The binding site on the protein annotated as tRNA-Val4 poses a problem of mixed chemistry. Exposed aromatic and aliphatic side chains lie among amides, charged groups and open stretches of backbone, so a binder has to cover nonpolar surface while leaving the neighbouring polar groups with partners or with water. The designs compared here are variants of a 73-residue minibinder with three helices. All structures and binding outcomes described are computed by a model, and none is measured.

Target sequence: MKYTYEFFQGPFNLLMIKLPENISLVGEFLENDIQNSDGVFWLSRINKVLSDEIDSLKLCGNSCDLEIRNDFTNITHRYIEDENISCNIETDELKNLILVWVKEIEKHKK

Starting binder sequence: MKKNLTPEEREELKEGVKKIHSNNLDYVESYTGVDWGEEKREKILDLYADKVLENPARAMMLDFLLAIQEIVN

Structure prediction before any mutation:
Amino acid sequence: MKYTYEFFQGPFNLLMIKLPENISLVGEFLENDIQNSDGVFWLSRINKVLSDEIDSLKLCGNSCDLEIRNDFTNITHRYIEDENISCNIETDELKNLILVWVKEIEKHKK
Amino acid sequence: MKKNLTPEEREELKEGVKKIHSNNLDYVESYTGVDWGEEKREKILDLYADKVLENPARAMMLDFLLAIQEIVN
Repeated sequence: MKYTYEFFQGPFNLLMIKLPENISLVGEFLENDIQNSDGVFWLSRINKVLSDEIDSLKLCGNSCDLEIRNDFTNITHRYIEDENISCNIETDELKNLILVWVKEIEKHKK
Repeated sequence: MKKNLTPEEREELKEGVKKIHSNNLDYVESYTGVDWGEEKREKILDLYADKVLENPARAMMLDFLLAIQEIVN
């Protein structure tokens, strides 16, 4: 795994993740768009791109828009146009981060 | 050097932010088991949307949770 991460509990004991600055928007995506263990939806679509079943895919969440390609995924903030924040992350590393996030959410359910 | 929005453009952006984050507020209420009621929900969404308009880079989940704390403190 290329990126370090640290889980912590934020306000109201919600699970949050701290990531390196250059991919911090991935943390926002995980916190805002993968709630209640919705990882199957995202992982199945990422896997289709990684296996070249689909060339690329654009998906929208609550706060983030993703353009998923085989090599890199571009993540942008959905509704802040004047100061739009974006990052690029390796698509296989994004998958790895989603997997650890989903596993941690399951620990906090019971 | 911020680009000034017209009053109409500002209101449209504000309502969009509030609509999307009404779902996040539902999630937090479900997670905590608390029902803050319509009056507090509106105050939370209004406060958060104003913070986003002041600094758009602050439209993050942590900023939303802090806005809830400010109202329900």

Each candidate is made from, and compared with, the parent sequence, which is the best-ranked design up to that point.

The first candidate changes tyrosine 31 to leucine in helix 1 and leucine 65 to valine in helix 3. Binder Tyr31 lies against target Asn13 and Leu14 and hydrogen-bonds to the Asn13 backbone, while binder Leu65 rests on target Pro11 and Leu14. Predicted binding is weaker. The model cannot place the variant reliably, so its contacts are unknown. Both replacements are smaller and may cover this surface less well, but their effects are not separated here.

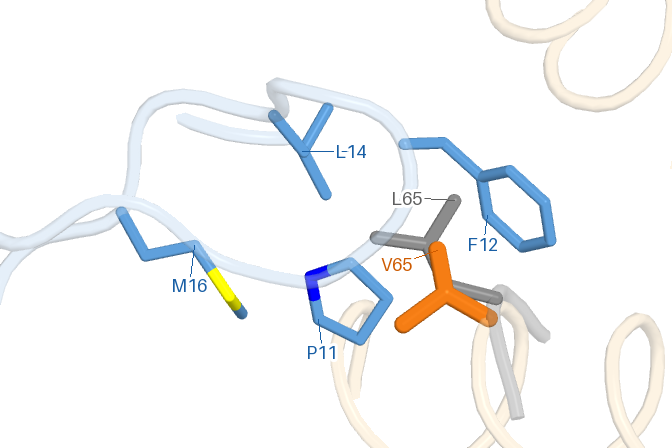
Leucine 65 to valine, with the old side chain in gray, the new one in orange, and target Pro11, Phe12, Leu14 and Met16 in blue. Throughout, dashed lines are the polar contacts of just the one model drawn; the text goes by what most predictions agree on, which may be fewer bonds.

Proline 56 to phenylalanine, in a loop, is paired with methionine 61 to tyrosine in helix 3. The proline touches target Ile80; the methionine meets target Glu31 and Asn32, and its backbone hydrogen-bonds to target Glu28. This candidate ranks far worse, and no dependable binding geometry emerges. The aromatic rings may be too bulky, or the loop may need proline's rigidity.

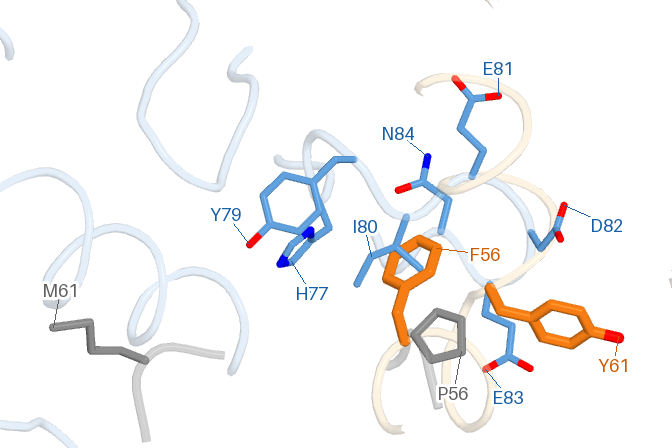
Methionine 61 to tyrosine and proline 56 to phenylalanine, overlaid on the parent's pose, with target residues including His77, Tyr79 and Ile80.

In helix 1, valine 17 to isoleucine comes with histidine 21 to lysine. The valine sits against target Tyr79, and the histidine only grazes target Asn32 and Tyr79. The modelled interaction gets stronger, and this candidate becomes the parent sequence. Binder Ile17 stays on the tyrosine, and Lys21 hydrogen-bonds to target Asn32. Binder Asn24 shifts its bond to the backbone of that same asparagine, binder Tyr27 gains one to the target Gln35 backbone, and binder Met61 reaches target Met16. Lysine's reach, isoleucine's extra carbon or both could be responsible.

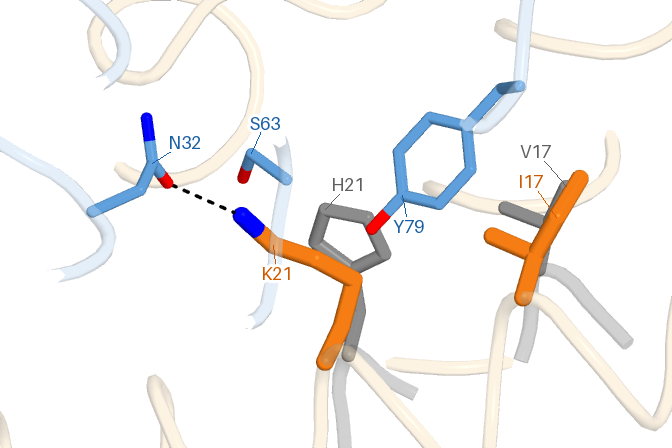
Histidine 21 to lysine and valine 17 to isoleucine, with target Asn32, Ser63 and Tyr79.

Glycine 16 to lysine adds a side chain at a helix 1 position with no consistent target contact. The candidate is predicted to bind more tightly, and the substitution is carried forward. The lysine hydrogen-bonds to the backbone of target Arg78. Binder Ile20 gains contact with that arginine and a backbone hydrogen bond to target Asn62, which binder Asn23 now lies against, although binder Ala59 leaves target Tyr79. Besides supplying a donor, lysine may steady the helix, since glycine favors helices poorly.

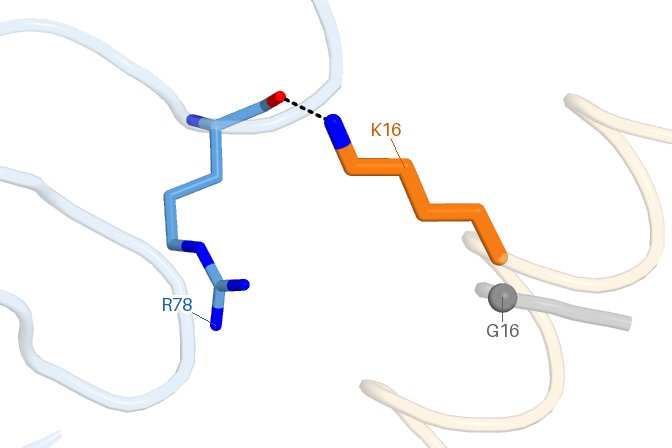
Glycine 16 to lysine beside target Arg78.

Isoleucine 20 to phenylalanine enlarges a helix 1 residue lodged among target Asn62, Arg78 and Tyr79. The candidate ranks worse. Binder Phe20 keeps the backbone hydrogen bond to target Asn62 but no longer nestles against it. Binder Lys16 loses its bond to target Arg78, and binder Lys21 and Tyr48 lose their packing with target Tyr79. The rigid ring probably fits this space poorly and unsettles its neighbours.

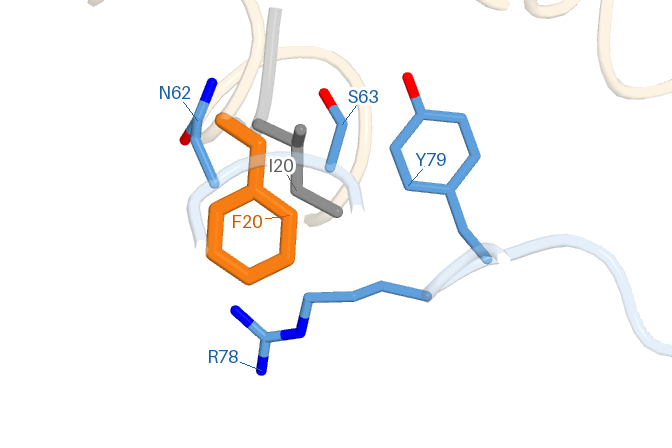
Isoleucine 20 to phenylalanine among target Asn62, Ser63, Arg78 and Tyr79.

Near the end of helix 3, valine 72 to leucine lengthens a residue that has no lasting contact with the target. Predicted binding is essentially unchanged, and the parent sequence stands. The leucine reaches target Phe12, and binder Ala59 regains target Tyr79. Other binder residues already surround that phenylalanine, so further cover may add little.

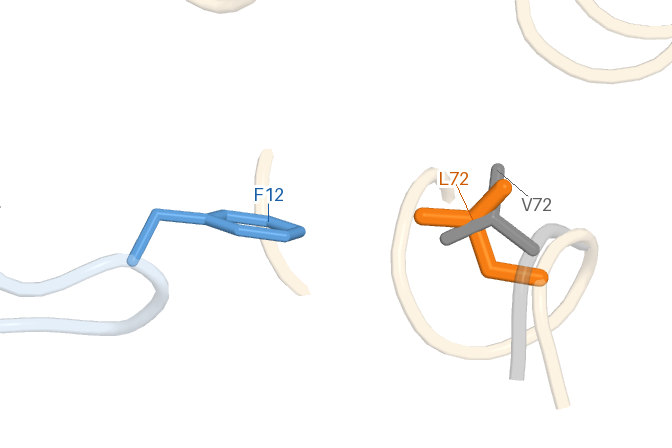
Valine 72 to leucine beside target Phe12.

The next candidate combines asparagine 24 to serine and tyrosine 27 to phenylalanine in helix 1 with tyrosine 48 to phenylalanine in helix 2. Binder Asn24 hydrogen-bonds to target Gln35, Asn62 and the Asn32 backbone, binder Tyr27 to the target Gln35 backbone, and binder Tyr48 to target Tyr79. The modelled interaction gets weaker. The serine bonds to target Asn32 and Asn62 but not Gln35. Binder Phe27 keeps its packing without the hydrogen bond, and Phe48 hardly meets target Tyr79. A thinner polar network is a plausible cause, though no single substitution can be blamed.

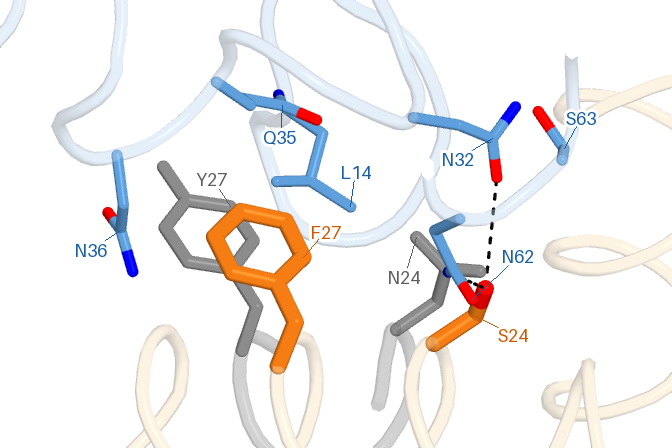
Tyrosine 27 to phenylalanine and asparagine 24 to serine, with target Leu14, Asn32, Gln35, Asn36 and Asn62.

Tyrosine 27 to isoleucine is joined by methionine 61 to arginine and leucine 66 to alanine, both in helix 3. The tyrosine spans target Leu14, Gln35 and Asn36, the methionine covers target Met16, Glu31 and Asn32, and the leucine just brushes target Pro11. Predicted binding is far weaker. Binder Ile27 retains only target Gln35, and the alanine makes no steady contact. The arginine bonds to the target Glu31 backbone but leaves target Asn32, which also loses its bond from binder Lys21. Lost aromatic cover and a charge beside nonpolar surface may both contribute.

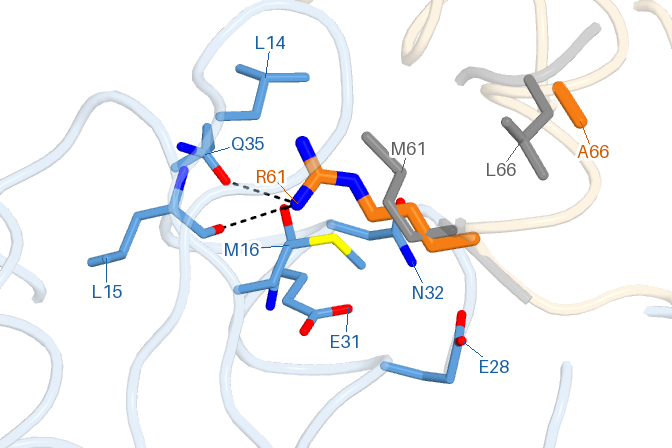
Methionine 61 to arginine and leucine 66 to alanine, with target residues including Met16, Glu28, Glu31 and Asn32.

Tyrosine 31 to leucine now appears alone, replacing the residue that lies over target Asn13 and Leu14 and bonds to the Asn13 backbone. The candidate ranks about level with the parent sequence and is not adopted. The leucine touches only target Leu14, so the hydrogen bond seems dispensable. This points to leucine 65 to valine as the likelier liability in the first candidate, although the parent sequence differs.

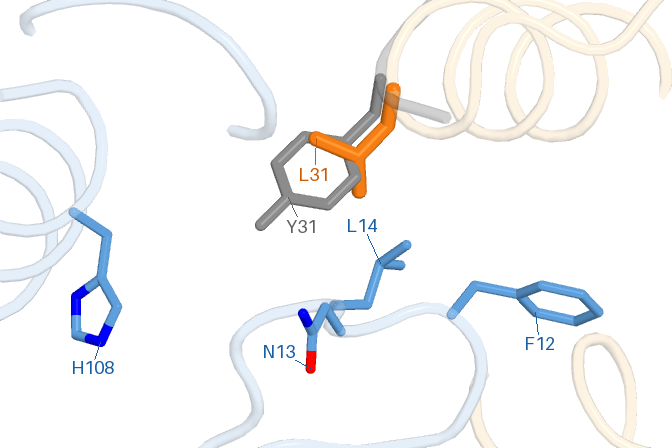
Tyrosine 31 to leucine, with target Phe12, Asn13, Leu14 and His108.

Methionine 1 to tyrosine alters the binder's amino terminus, which has no stable partner on the target. The modelled interaction stays about the same, and methionine is retained. The tyrosine finds no stable partner either, as expected for a position outside the interface.

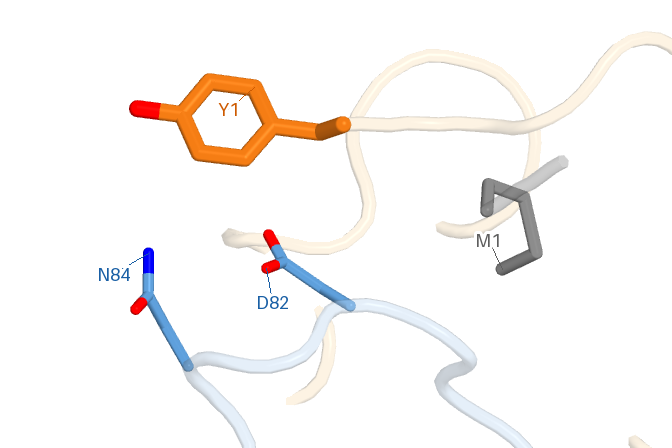
Methionine 1 to tyrosine, with the earlier binder overlaid on the new pose and target Asp82 and Asn84 drawn.

Leucine 65 to aspartate places a carboxylate where helix 3 rests on target Pro11 and Leu14. The candidate is predicted to bind far more weakly. Its placement is too uncertain to assign contacts. A likely explanation is that aspartate is costly to strip of water, and these nonpolar side chains offer nothing to offset its charge.

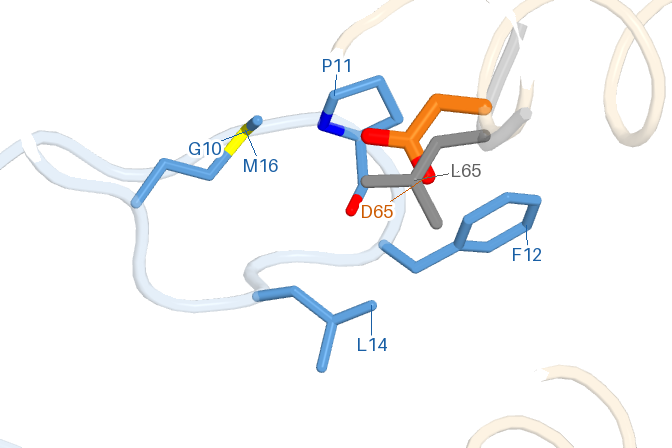
Leucine 65 to aspartate, overlaid on the parent's pose, with target Gly10, Pro11, Phe12, Leu14 and Met16.

Another candidate carries leucine 13 to tryptophan in helix 1, tyrosine 48 to phenylalanine in helix 2, and methionine 60 to threonine in the loop before helix 3. The leucine and tyrosine both touch target Tyr79, the tyrosine also through a hydrogen bond, and the methionine lies against target Glu28. The candidate ranks better and becomes the parent sequence. Binder Trp13 extends across target Tyr79 and Glu81, the phenylalanine stays against Tyr79, and the threonine keeps target Glu28. Binder Ala59 also returns to the tyrosine, while binder Ile20 leaves target Arg78. Fuller enclosure of target Tyr79 may explain the gain, but the credit belongs to the set.

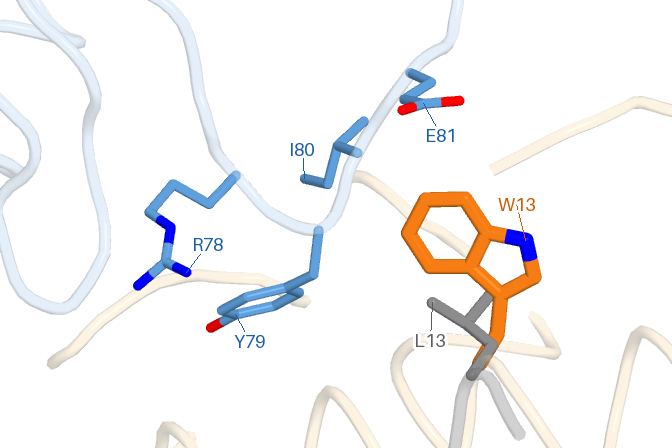
Leucine 13 to tryptophan, with target Arg78, Tyr79, Ile80 and Glu81.

Isoleucine 20 to glutamate introduces a charge where the binder contacts target Asn62 and Tyr79. Predicted binding is weaker. The glutamate forms a salt bridge with target Arg78 and a hydrogen bond to target Tyr79, but gives up target Asn62. Binder Lys16 loses its bond to the arginine's backbone, and binder Trp13 leaves target Glu81. As with phenylalanine here, the cost seems to lie in disturbing the arrangement around isoleucine, which a new ion pair does not repay.

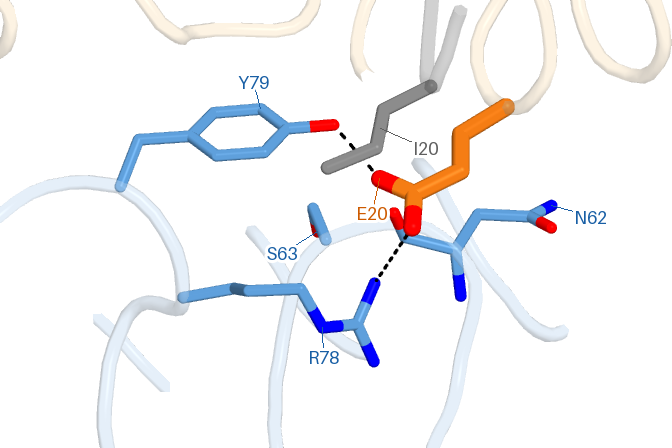
Isoleucine 20 to glutamate among target Asn62, Ser63, Arg78 and Tyr79.

Asparagine 23 to histidine changes a helix 1 residue that lies against target Asn62 and hydrogen-bonds to it. The ranking is about the same, so asparagine stays. Histidine reproduces these interactions, probably because its ring nitrogens can stand in for the amide.

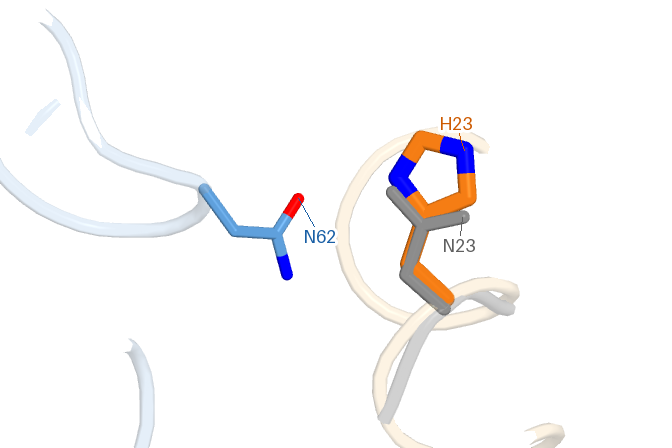
Asparagine 23 to histidine beside target Asn62.

At the start of helix 3, methionine 61 to glutamate accompanies leucine 62 to alanine. The methionine contacts target Met16, Glu31 and Asn32, and the leucine bridges target Pro11 and Met16. The modelled interaction gets far weaker. The glutamate keeps methionine's partners, while the alanine loses target Pro11 and binder Asn23 loses its packing with target Asn62. These modest changes do not fully explain the drop; repulsion from target Glu28 and Glu31 may add to it.

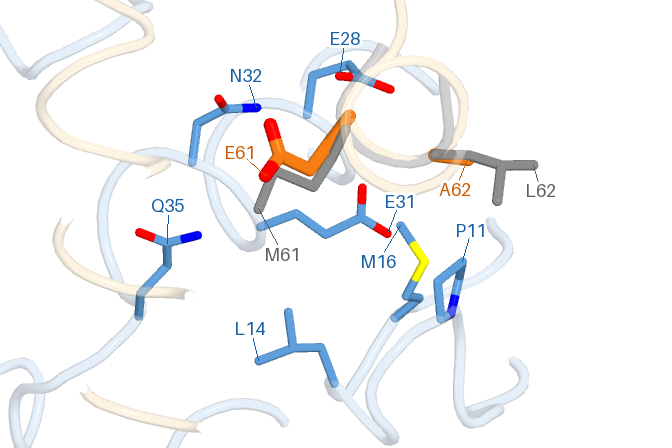
Methionine 61 to glutamate and leucine 62 to alanine, with target residues including Pro11, Met16, Glu28 and Glu31.

Asparagine 23 to phenylalanine revisits the binder amide that bonds to target Asn62. This candidate ranks far worse. The ring leaves that partner and only skims target His77. Farther away, binder Phe48 comes off target Tyr79 and binder Gln69 off target Pro11. Since histidine is tolerated, the likely difficulty is that this somewhat larger ring cannot hydrogen-bond.

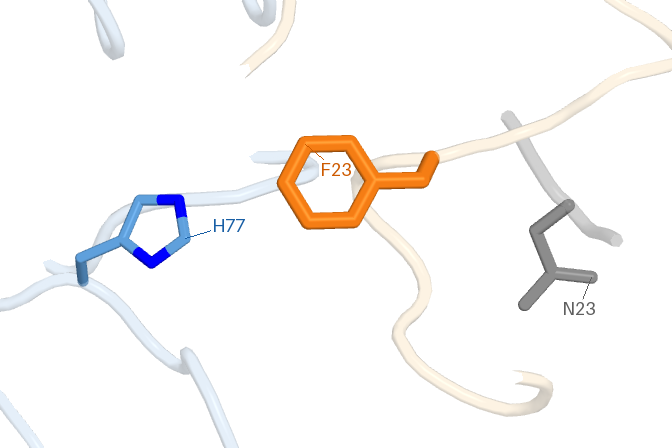
Asparagine 23 to phenylalanine, with the earlier binder overlaid on the new pose and target His77 drawn.

Leucine 65 to aspartate is also made in the current parent sequence, where the leucine contacts target Pro11, Phe12 and Leu14. Predicted binding is again far weaker. This time the aspartate is placed, hydrogen-bonding to the backbone of target Phe12, Asn13 and Leu14, but it loses target Pro11, and binder Trp13, Lys16 and Lys21 lose contacts around target Tyr79. The new bonds apparently fail to compensate for burying a charge in place of leucine.

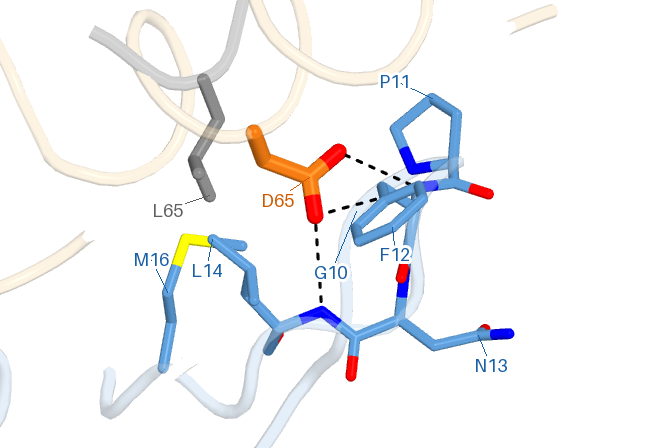
Leucine 65 to aspartate, with target Gly10, Pro11, Phe12, Asn13, Leu14 and Met16.

The best design overall carries leucine 13 to tryptophan, glycine 16 to lysine, valine 17 to isoleucine, histidine 21 to lysine, tyrosine 48 to phenylalanine and methionine 60 to threonine. It ranks far better than the starting binder, and its interface is predicted with confidence.

Its sequence is: MKKNLTPEEREEWKEKIKKIKSNNLDYVESYTGVDWGEEKREKILDLFADKVLENPARATMLDFLLAIQEIVN

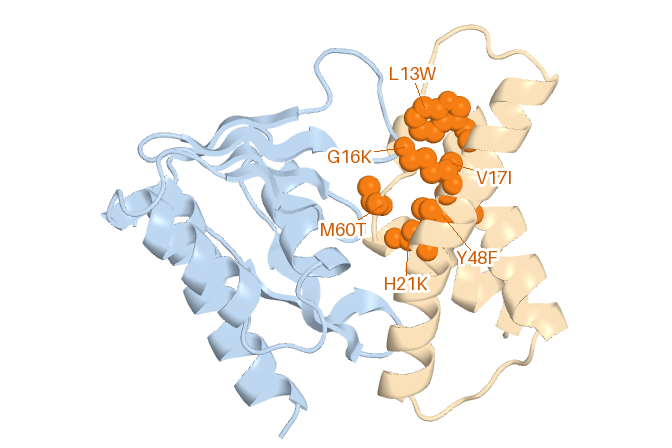
The whole final complex, with the target in pale blue, the binder in pale orange, and side chains that differ from the start as orange spheres.

The predictions favor a binder that covers two nonpolar patches and satisfies the amides between them. Over target Pro11, Phe12, Leu14 and Met16, they favor hydrophobic side chains, most clearly binder Leu65 and, on the evidence of combined substitutions, Met61 and Leu62. Around target Arg78 and Tyr79, they favor binder Ile20 for fit and Lys16 as a donor to the backbone. Binder Trp13, Ile17 and Phe48 add cover there, though each is supported only as part of a group.

Target Asn32, Gln35 and Asn62 appear to want hydrogen-bonding partners: asparagine or histidine at binder position 23 and, less directly shown, binder Lys21, Asn24 and Tyr27. The substitutions tried singly at binder positions 1, 31 and 72 make little difference. The predictions disfavor aspartate at binder position 65, phenylalanine at 23, phenylalanine or glutamate at 20, and every combination tried that replaces Met61. An added hydrogen bond or salt bridge is not favored when it comes at the expense of the surrounding packing.